Researcher: The target is a DUF3293 domain-containing protein from Burkholderiales.

Target sequence: MIIESIIDAGLQQSYRKTRYKVFGDKPLTLKVGEACPALAALHKRHCVDCSAFITACNPFGEDAGDIVNAERHADLGRELGHRSLASIEGLGEHPTNGWSGEASYVVFGLTLEAAKTLGSRLEQNAIVWTGADCVPELVLLR

Starting minibinder: SSKLTPEQRAAFEKFKANVKIDPYSALFRYHLVLTLARQGPNQEQLDEFEALVKEAFKDNPKFLAMAEKVFKEFNEKLAQ

In silico complex, binder last:
Amino acid sequence: MIIESIIDAGLQQSYRKTRYKVFGDKPLTLKVGEACPALAALHKRHCVDCSAFITACNPFGEDAGDIVNAERHADLGRELGHRSLASIEGLGEHPTNGWSGEASYVVFGLTLEAAKTLGSRLEQNAIVWTGADCVPELVLLR
Amino acid sequence: SSKLTPEQRAAFEKFKANVKIDPYSALFRYHLVLTLARQGPNQEQLDEFEALVKEAFKDNPKFLAMAEKVFKEFNEKLAQ
Repeated sequence: MIIESIIDAGLQQSYRKTRYKVFGDKPLTLKVGEACPALAALHKRHCVDCSAFITACNPFGEDAGDIVNAERHADLGRELGHRSLASIEGLGEHPTNGWSGEASYVVFGLTLEAAKTLGSRLEQNAIVWTGADCVPELVLLR
Repeated sequence: SSKLTPEQRAAFEKFKANVKIDPYSALFRYHLVLTLARQGPNQEQLDEFEALVKEAFKDNPKFLAMAEKVFKEFNEKLAQ
């Protein structure tokens, strides 16, 4: 079964080319479709088997500007803290943005459906979810 | 001599600490924008934030270039 998305095919390809950087004491980079053993180690460290890479920036892929994006990113960070969800700051570097990226979080322990719910509430086109196989998956929310 | 409130000064120190932990230029821009937006500086305070950032990161031309863009944006908003 093919799931038809309203997201432009060029934008979907841009998401697949994006480097999803995770910071912290041992930084790593996720790429859609490529197994990431370093992320598997982080999952084990946090006693989880999944994680979601999620941004609050640029809802629906539209440039919201630096101030709005900073506020949205801070609001998400406060929510994660309030919910006691372990997270690490990250950065999605899009090929089309060249010199800037979207501030993001990797959020540990979110099931696929919980991650989709959060991403949709943040008005995002997509998230990157990684399960037990440690292969980041592009998940289209529209 | 300083035009910054104690809260604004503490926010600047937290900003520096955050950049030290996460030294990527795009996170630098995020942390600076968030600090300035939350503190709501007037023009004198904004000028002092800019001087402090330039001194703190004087040896990092990539961060200084990014700071220039951020302060230009905030100066333009204050001029409106």

Modeller: Every structure and effect on binding here is a computed prediction, presumably a reasonable guess, but not a measurement.

Researcher: The first variant changes binder valine 33 to histidine and glutamate 73 to lysine. Val33 touches target Asp66, Ile67 and Ala70, and binder Glu73 sits near the similarly charged Asp66. How does binding change?

Modeller: It is predicted to erode, so the starting design stays as the reference. No reliable pose emerges to explain why.

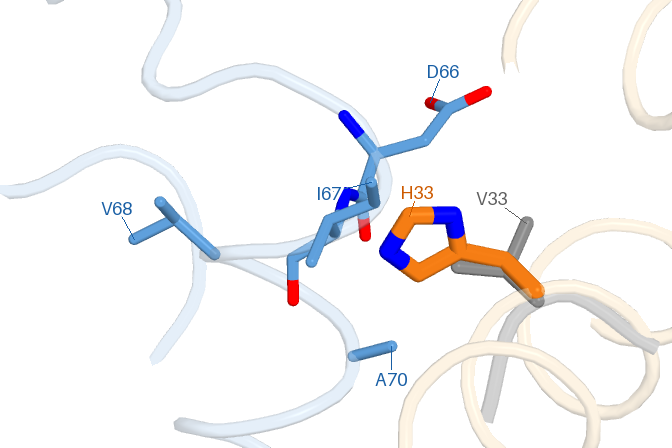
Valine 33 to histidine, overlaid near target Asp66, Ile67 and Ala70, with the old side chain gray, the new orange and the target blue. Throughout, dashed lines are the polar contacts of just the one model drawn; only those that persist from model to model count as bonds in the text.

Researcher: Do leucine 34 to phenylalanine and lysine 77 to methionine help, or are they a liability? The leucine rests on target Ala70 and Ala74, the lysine on target Ile67.

Modeller: They are a predicted liability. The binder's placement is uncertain, so crowding by the ring is only a guess.

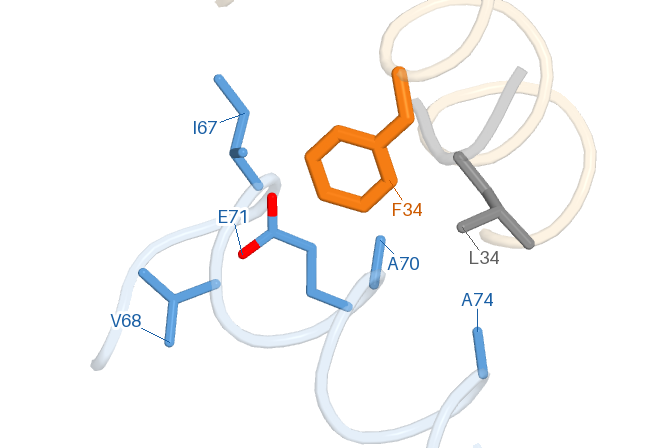
Leucine 34 to phenylalanine, overlaid near target Ala70 and Ala74.

Researcher: Would aspartate 22 to glutamate, tyrosine 30 to phenylalanine and arginine 38 to proline give me a better binder? The tyrosine contacts target Ala70, His73 and Ala103; the others lie near like charges, target Glu89 and Arg78 respectively.

Modeller: No, a worse one is expected, with no dependable pose. Proline may disturb the binder's second helix.

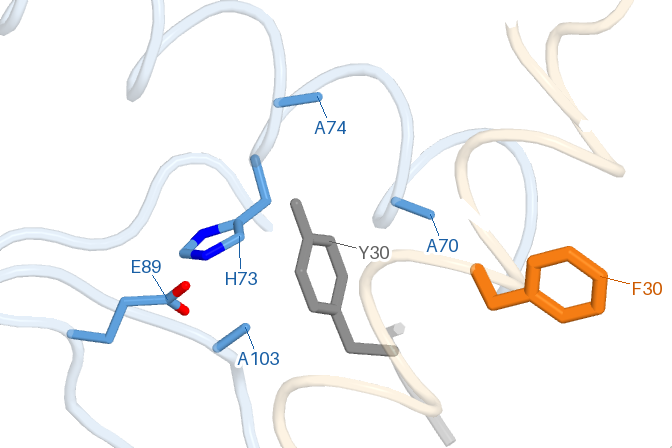
Tyrosine 30 to phenylalanine, overlaid near target Ala70, His73 and Ala103.

Researcher: What happens with alanine 26 to tyrosine, valine 33 to histidine and leucine 34 to tryptophan? The alanine touches target Leu91, while the other two share target Ala70 and touch its neighbours.

Modeller: Predicted binding weakens, and the docking is unclear. Three larger side chains on one helix may be too much bulk.

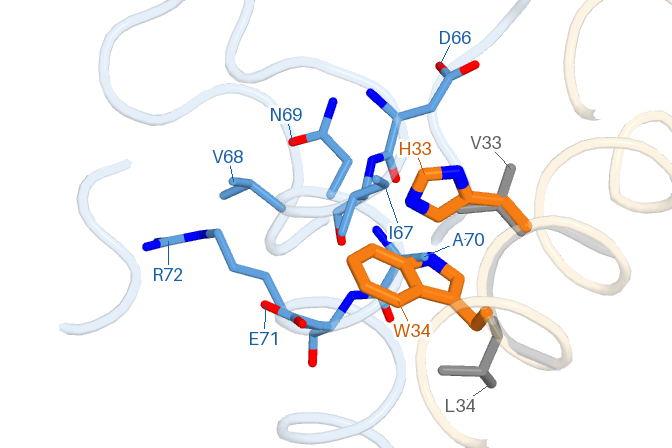
Leucine 34 to tryptophan and valine 33 to histidine, overlaid near target Asp66, Ile67 and Ala70.

Researcher: Do tyrosine 24 to serine, serine 25 to proline and phenylalanine 63 to arginine help or hurt? Only the tyrosine, in a loop, has a steady contact, with target Phe23.

Modeller: They greatly improve predicted binding, and this becomes the reference. The pose shifts: binder Ser24 hydrogen-bonds to target Glu93, Pro25 nestles against target Gly98 and Trp99, and Arg63 grazes that tryptophan. Binder Asp22 gains a salt bridge to target Lys21, and Ala26 a backbone hydrogen bond to target Gly98, though some packing on the target's helix is lost. Proline may steady the start of the second helix against the target's loop, but no mutation can be credited alone.

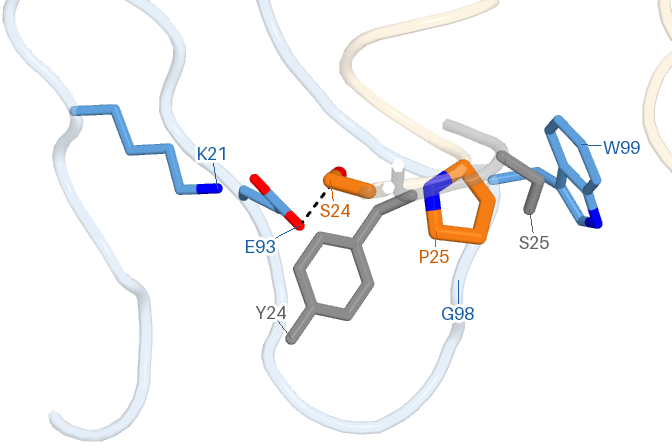
Tyrosine 24 to serine and serine 25 to proline, overlaid near target Lys21, Glu93, Gly98 and Trp99.

Researcher: Would I get a better binder from proline 25 to valine, tyrosine 30 to phenylalanine and lysine 77 to glutamine? The proline meets that loop. The tyrosine now touches target Phe23, Leu91 and Ala103 and hydrogen-bonds to Glu89; the lysine touches target Ile67 and pairs with Glu71.

Modeller: No, a far worse one is predicted, without a trustworthy pose. Giving up a rigid ring, a hydroxyl and a charge could loosen several anchors at once.

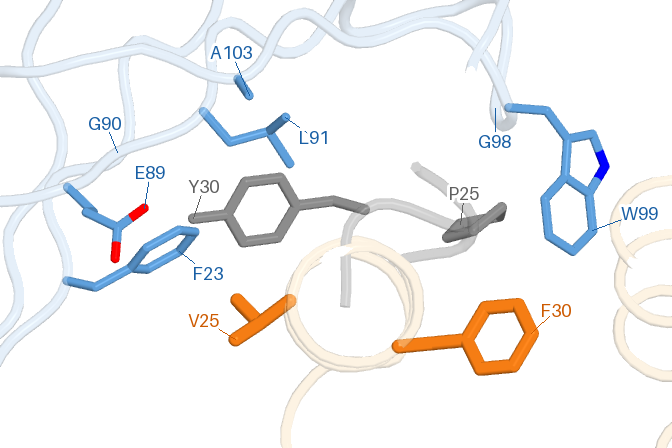
Tyrosine 30 to phenylalanine and proline 25 to valine, overlaid near target Phe23, Glu89 and Trp99.

Researcher: How do leucine 27 to glycine, lysine 62 to methionine and arginine 63 to histidine affect binding? The leucine lies against target Phe23 and Leu91; the others skim target Trp99.

Modeller: Predicted binding stays about the same, so the reference stands. Binder Gly27 only brushes target Leu91, Met62 settles on target Trp99, and His63 has no steady partner. Binder Ser24 switches from target Glu93 to Lys21, while binder Phe28 and Glu73 each lose a contact. Gains may offset losses.

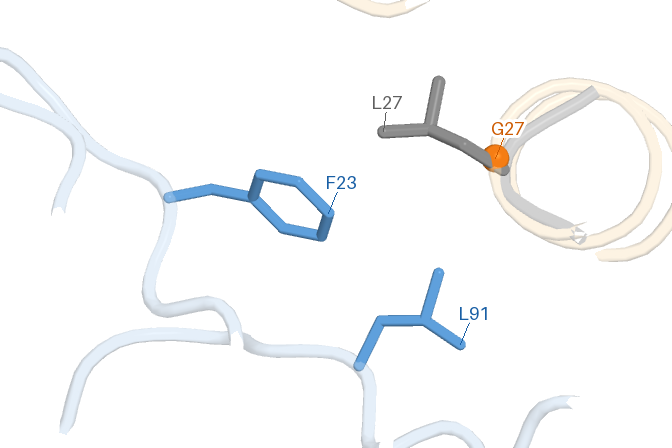
Leucine 27 to glycine, with target Phe23 and Leu91.

Researcher: Are alanine 26 to valine, valine 33 to asparagine and glutamate 73 to tryptophan an improvement or a liability? The alanine meets target Glu93, Gly98 and Trp99, and the valine target Asp66. The glutamate hydrogen-bonds to the backbone of target Asp66 and Ile67.

Modeller: A large predicted liability, with placement unresolved. Valine may crowd the target's loop, and tryptophan probably cannot reproduce those backbone bonds.

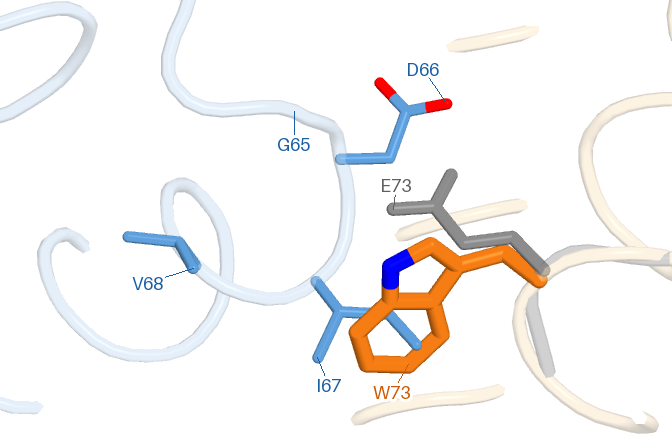
Glutamate 73 to tryptophan, overlaid near target Asp66 and Ile67.

Researcher: Would ordering alanine 26 to serine with arginine 29 to lysine get me a better binder? The alanine sits against that same loop; the arginine pairs with target Asp66 and bonds to the backbone of target Trp99.

Modeller: No, it is predicted to be worse. Binder Ser26 adds hydrogen bonds to target Glu93 and the Ser100 backbone, but loses packing on Trp99. Binder Lys29 keeps only the salt bridge. Arginine's broad head may be better at holding both partners.

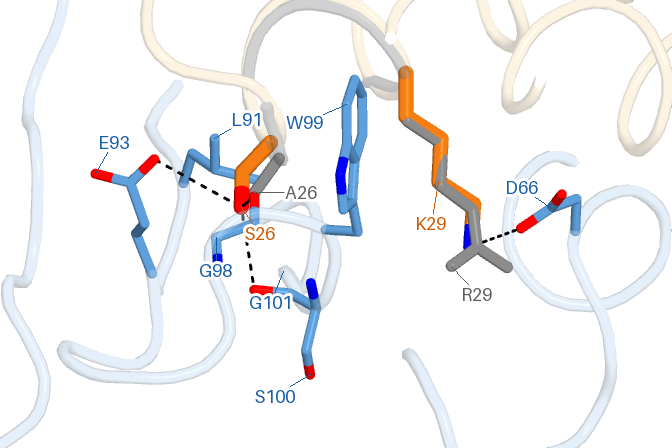
Alanine 26 to serine and arginine 29 to lysine, with target Asp66, Glu93, Trp99 and Ser100.

Researcher: What do alanine 26 to methionine, valine 33 to arginine and arginine 38 to histidine do? The first two positions touch the target's loop and Asp66 respectively; the third forms a salt bridge with target Glu89.

Modeller: They sharply erode modelled binding, leaving no convincing pose. Crowding and a lost charge pair are plausible causes.

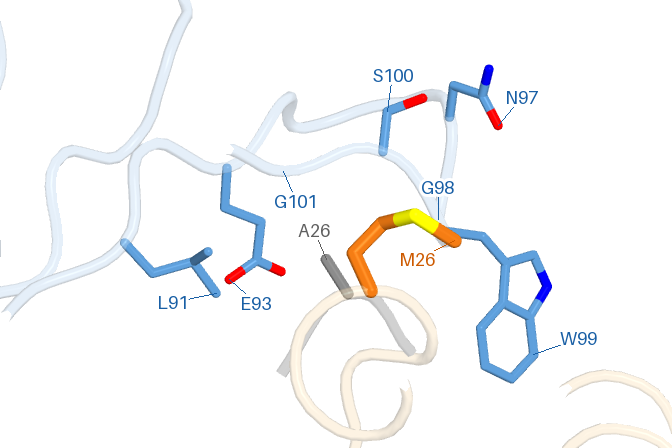
Alanine 26 to methionine, overlaid near target Glu93, Gly98 and Trp99.

Researcher: Do leucine 34 to methionine and glutamate 73 to glutamine help or hurt? The leucine touches target Ala70 and His73. The glutamate bonds to the target's backbone, close to the negative charge of its Asp66.

Modeller: They improve predicted binding, and both join the reference. Binder Met34 keeps the same partners. Binder Gln73 hydrogen-bonds to both the side chain and backbone of target Asp66. Trading repulsion for a hydrogen bond is a likely reason, though methionine may contribute.

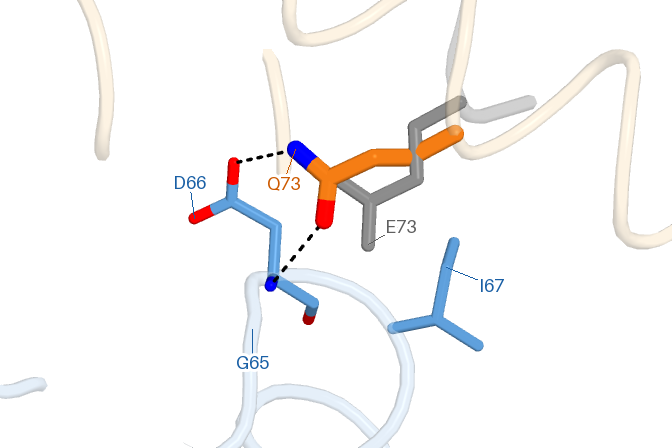
Glutamate 73 to glutamine, with target Gly65, Asp66 and Ile67.

Researcher: Would alanine 26 to glutamate, leucine 27 to arginine and arginine 29 to glycine make a better binder? Their respective target partners are Glu93 and Gly98, Phe23 and Leu91, and Asp66 and Trp99.

Modeller: No, a far worse one is expected, and it cannot be placed reliably. Glutamate might repel target Glu93, and glycine has no side chain to pair with target Asp66.

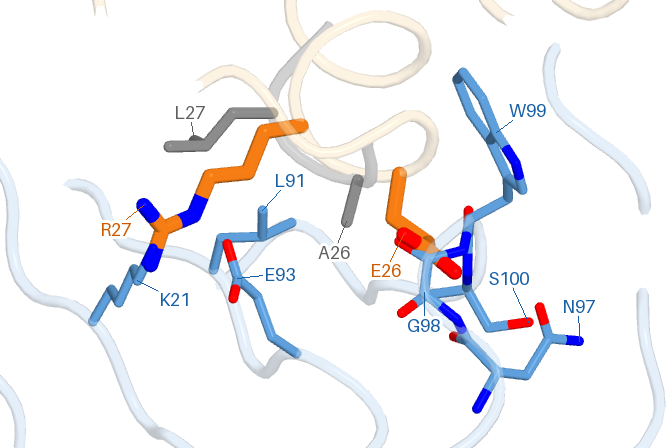
Alanine 26 to glutamate and leucine 27 to arginine, overlaid near target Lys21, Leu91 and Glu93.

Researcher: How does binding respond to alanine 26 to isoleucine, arginine 29 to lysine and methionine 34 to serine? The first two hold the backbone of the target's loop; the methionine covers target Ala70 and His73.

Modeller: It falls steeply in the prediction, and the pose shifts. Binder Ile26 moves onto target Leu91, Lys29 pairs with target Asp66, and Ser34 reaches only target Ala70. Binder Asp22 and Ser24 lose their polar contacts. Isoleucine may be too large to let the backbones meet.

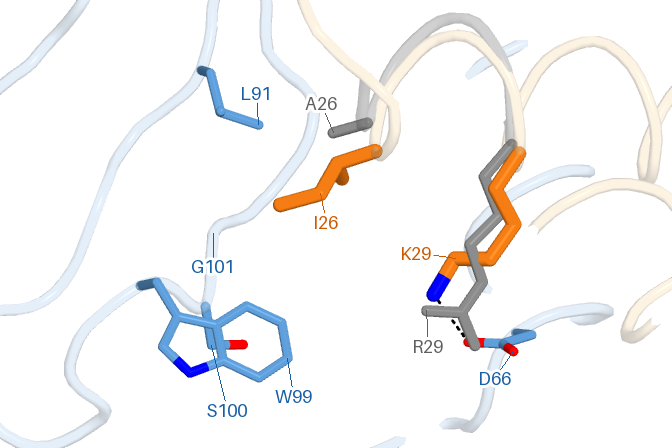
Alanine 26 to isoleucine and arginine 29 to lysine, overlaid near target Asp66, Leu91 and Trp99.

Researcher: Are proline 25 to valine, arginine 63 to tyrosine and glutamine 73 to leucine a gain or a liability? The proline contacts target Gly98 and Trp99, the arginine grazes Trp99, and the glutamine bonds to target Asp66.

Modeller: A predicted liability. Binder Val25 keeps only target Trp99, which binder Phe28 stops touching, and Tyr63 finds no steady partner. Binder Leu73 touches target Asp66 without hydrogen bonds, probably a poor match for an acid.

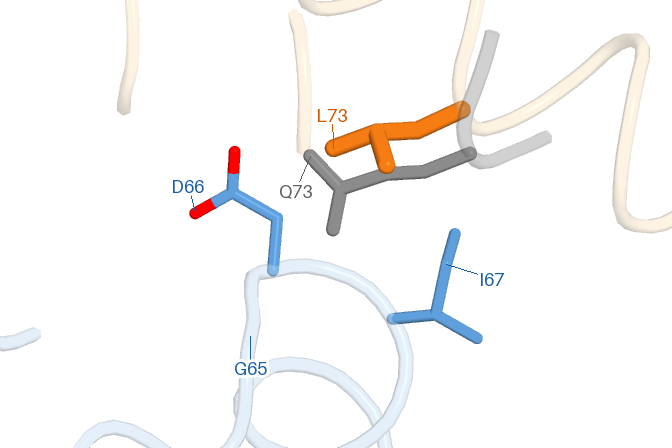
Glutamine 73 to leucine, with target Gly65, Asp66 and Ile67.

Researcher: Would proline 25 to aspartate and glutamine 73 to tyrosine, replacing those same loop and Asp66 contacts with the target, give a better binder?

Modeller: No, a much worse one is predicted, with no credible pose. Aspartate probably suits target Trp99 poorly, and tyrosine may be too bulky to replace the amide.

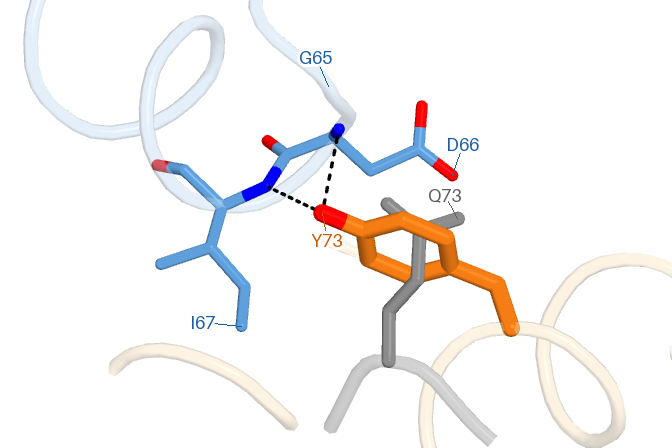
Glutamine 73 to tyrosine, with target Gly65, Asp66 and Ile67.

Researcher: At the same contacts, what is the effect of proline 25 to leucine and glutamine 73 to glutamate?

Modeller: Computed binding drops a long way. Binder Leu25 touches target Trp99 but not Gly98, binder Phe28 loses that tryptophan, and binder Glu73 makes no lasting contact. An earlier reference accommodates this glutamate, so losing proline probably matters, alongside any renewed repulsion.

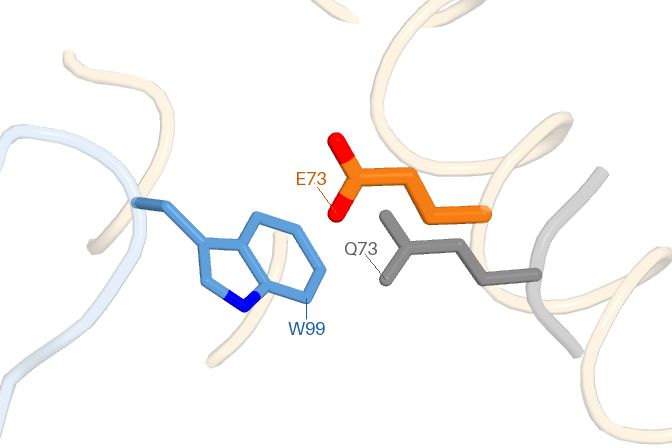
Glutamine 73 to glutamate in an overlay, with target Trp99.

Researcher: Do aspartate 22 to arginine and leucine 27 to glycine help or hurt? The aspartate pairs with target Lys21, and the leucine rests on target Phe23 and Leu91.

Modeller: Neither; the prediction is about neutral, and the reference is kept. Binder Arg22 lies against target Phe23, while Gly27 skims target Leu91 and Glu93. The new packing may compensate, or the old contacts may matter little.

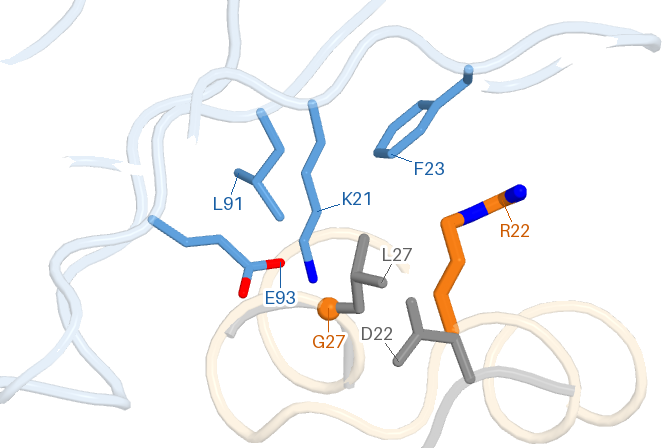
Leucine 27 to glycine and aspartate 22 to arginine, with target Lys21, Phe23, Leu91 and Glu93.

Researcher: Would ordering tyrosine 30 to phenylalanine with arginine 38 to tyrosine give me a better binder? Both engage target Glu89, by a hydrogen bond and a salt bridge respectively.

Modeller: No, a worse one is expected. Binder Phe30 retains its packing on target Phe23, Leu91 and Ala103, but Tyr38 has no stable contact. Leaving target Glu89 without these partners is the likely cost.

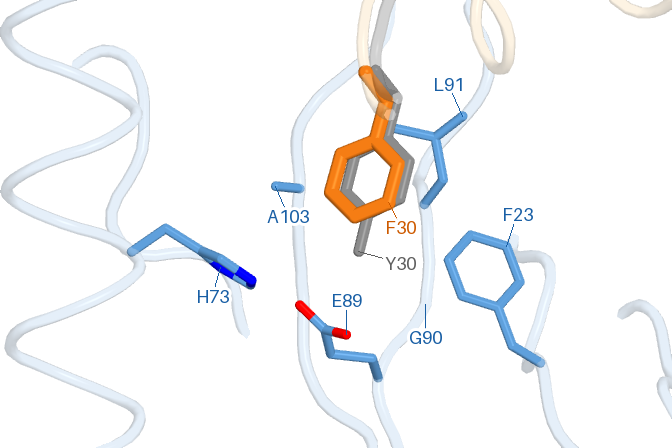
Tyrosine 30 to phenylalanine, with target Phe23, Glu89, Leu91 and Ala103.

Researcher: How do serine 24 to tyrosine and phenylalanine 74 to glycine change binding? The serine bonds to target Glu93, and the phenylalanine leans on target Ile67.

Modeller: They severely erode predicted binding, and the pose is uncertain. Tyrosine may not fit the shifted interface, while glycine removes packing and could destabilize the fourth helix.

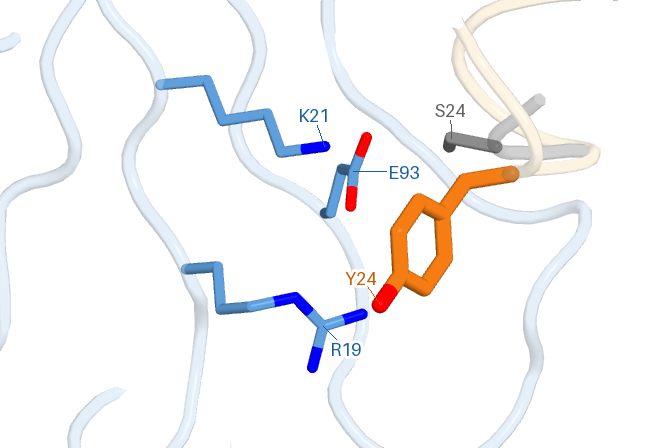
Serine 24 to tyrosine, overlaid near target Arg19, Lys21 and Glu93.

Researcher: Which design is best overall?

Modeller: The one carrying tyrosine 24 to serine, serine 25 to proline, leucine 34 to methionine, phenylalanine 63 to arginine and glutamate 73 to glutamine. It is predicted to bind far better than the start, with a confidently modelled interface.

Its sequence: SSKLTPEQRAAFEKFKANVKIDPSPALFRYHLVMTLARQGPNQEQLDEFEALVKEAFKDNPKRLAMAEKVFKQFNEKLAQ

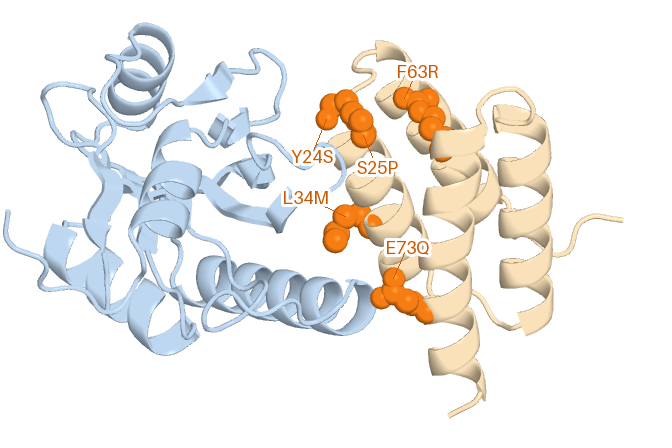
The final complex, with the target pale blue, the binder pale orange and side chains that differ from the start as orange spheres.

Researcher: What does this target want from a binder?

Modeller: The mutations come in groups, so individual roles are inferences. The predictions favor a close fit against target Glu93, Gly98 and Trp99, through the binder's small polar Ser24, rigid Pro25 and tiny Ala26. Binder Phe28 and Met66 add nonpolar packing on that tryptophan.

They also favor partners for the target's acids: binder Arg29 and neutral Gln73 for target Asp66, Tyr30 and Arg38 for target Glu89, and Lys77 for target Glu71. Around these, the ring of binder Tyr30 covers target Phe23, Leu91 and Ala103, while nonpolar Val33, Met34 and Phe74 line the target's helix.

Binder positions 22 and 27 look more forgiving. The predictions argue against enlarging binder position 24 or 26, replacing Pro25, putting an acid or a bulky nonpolar group at 73, or removing the partners of target Asp66 and Glu89.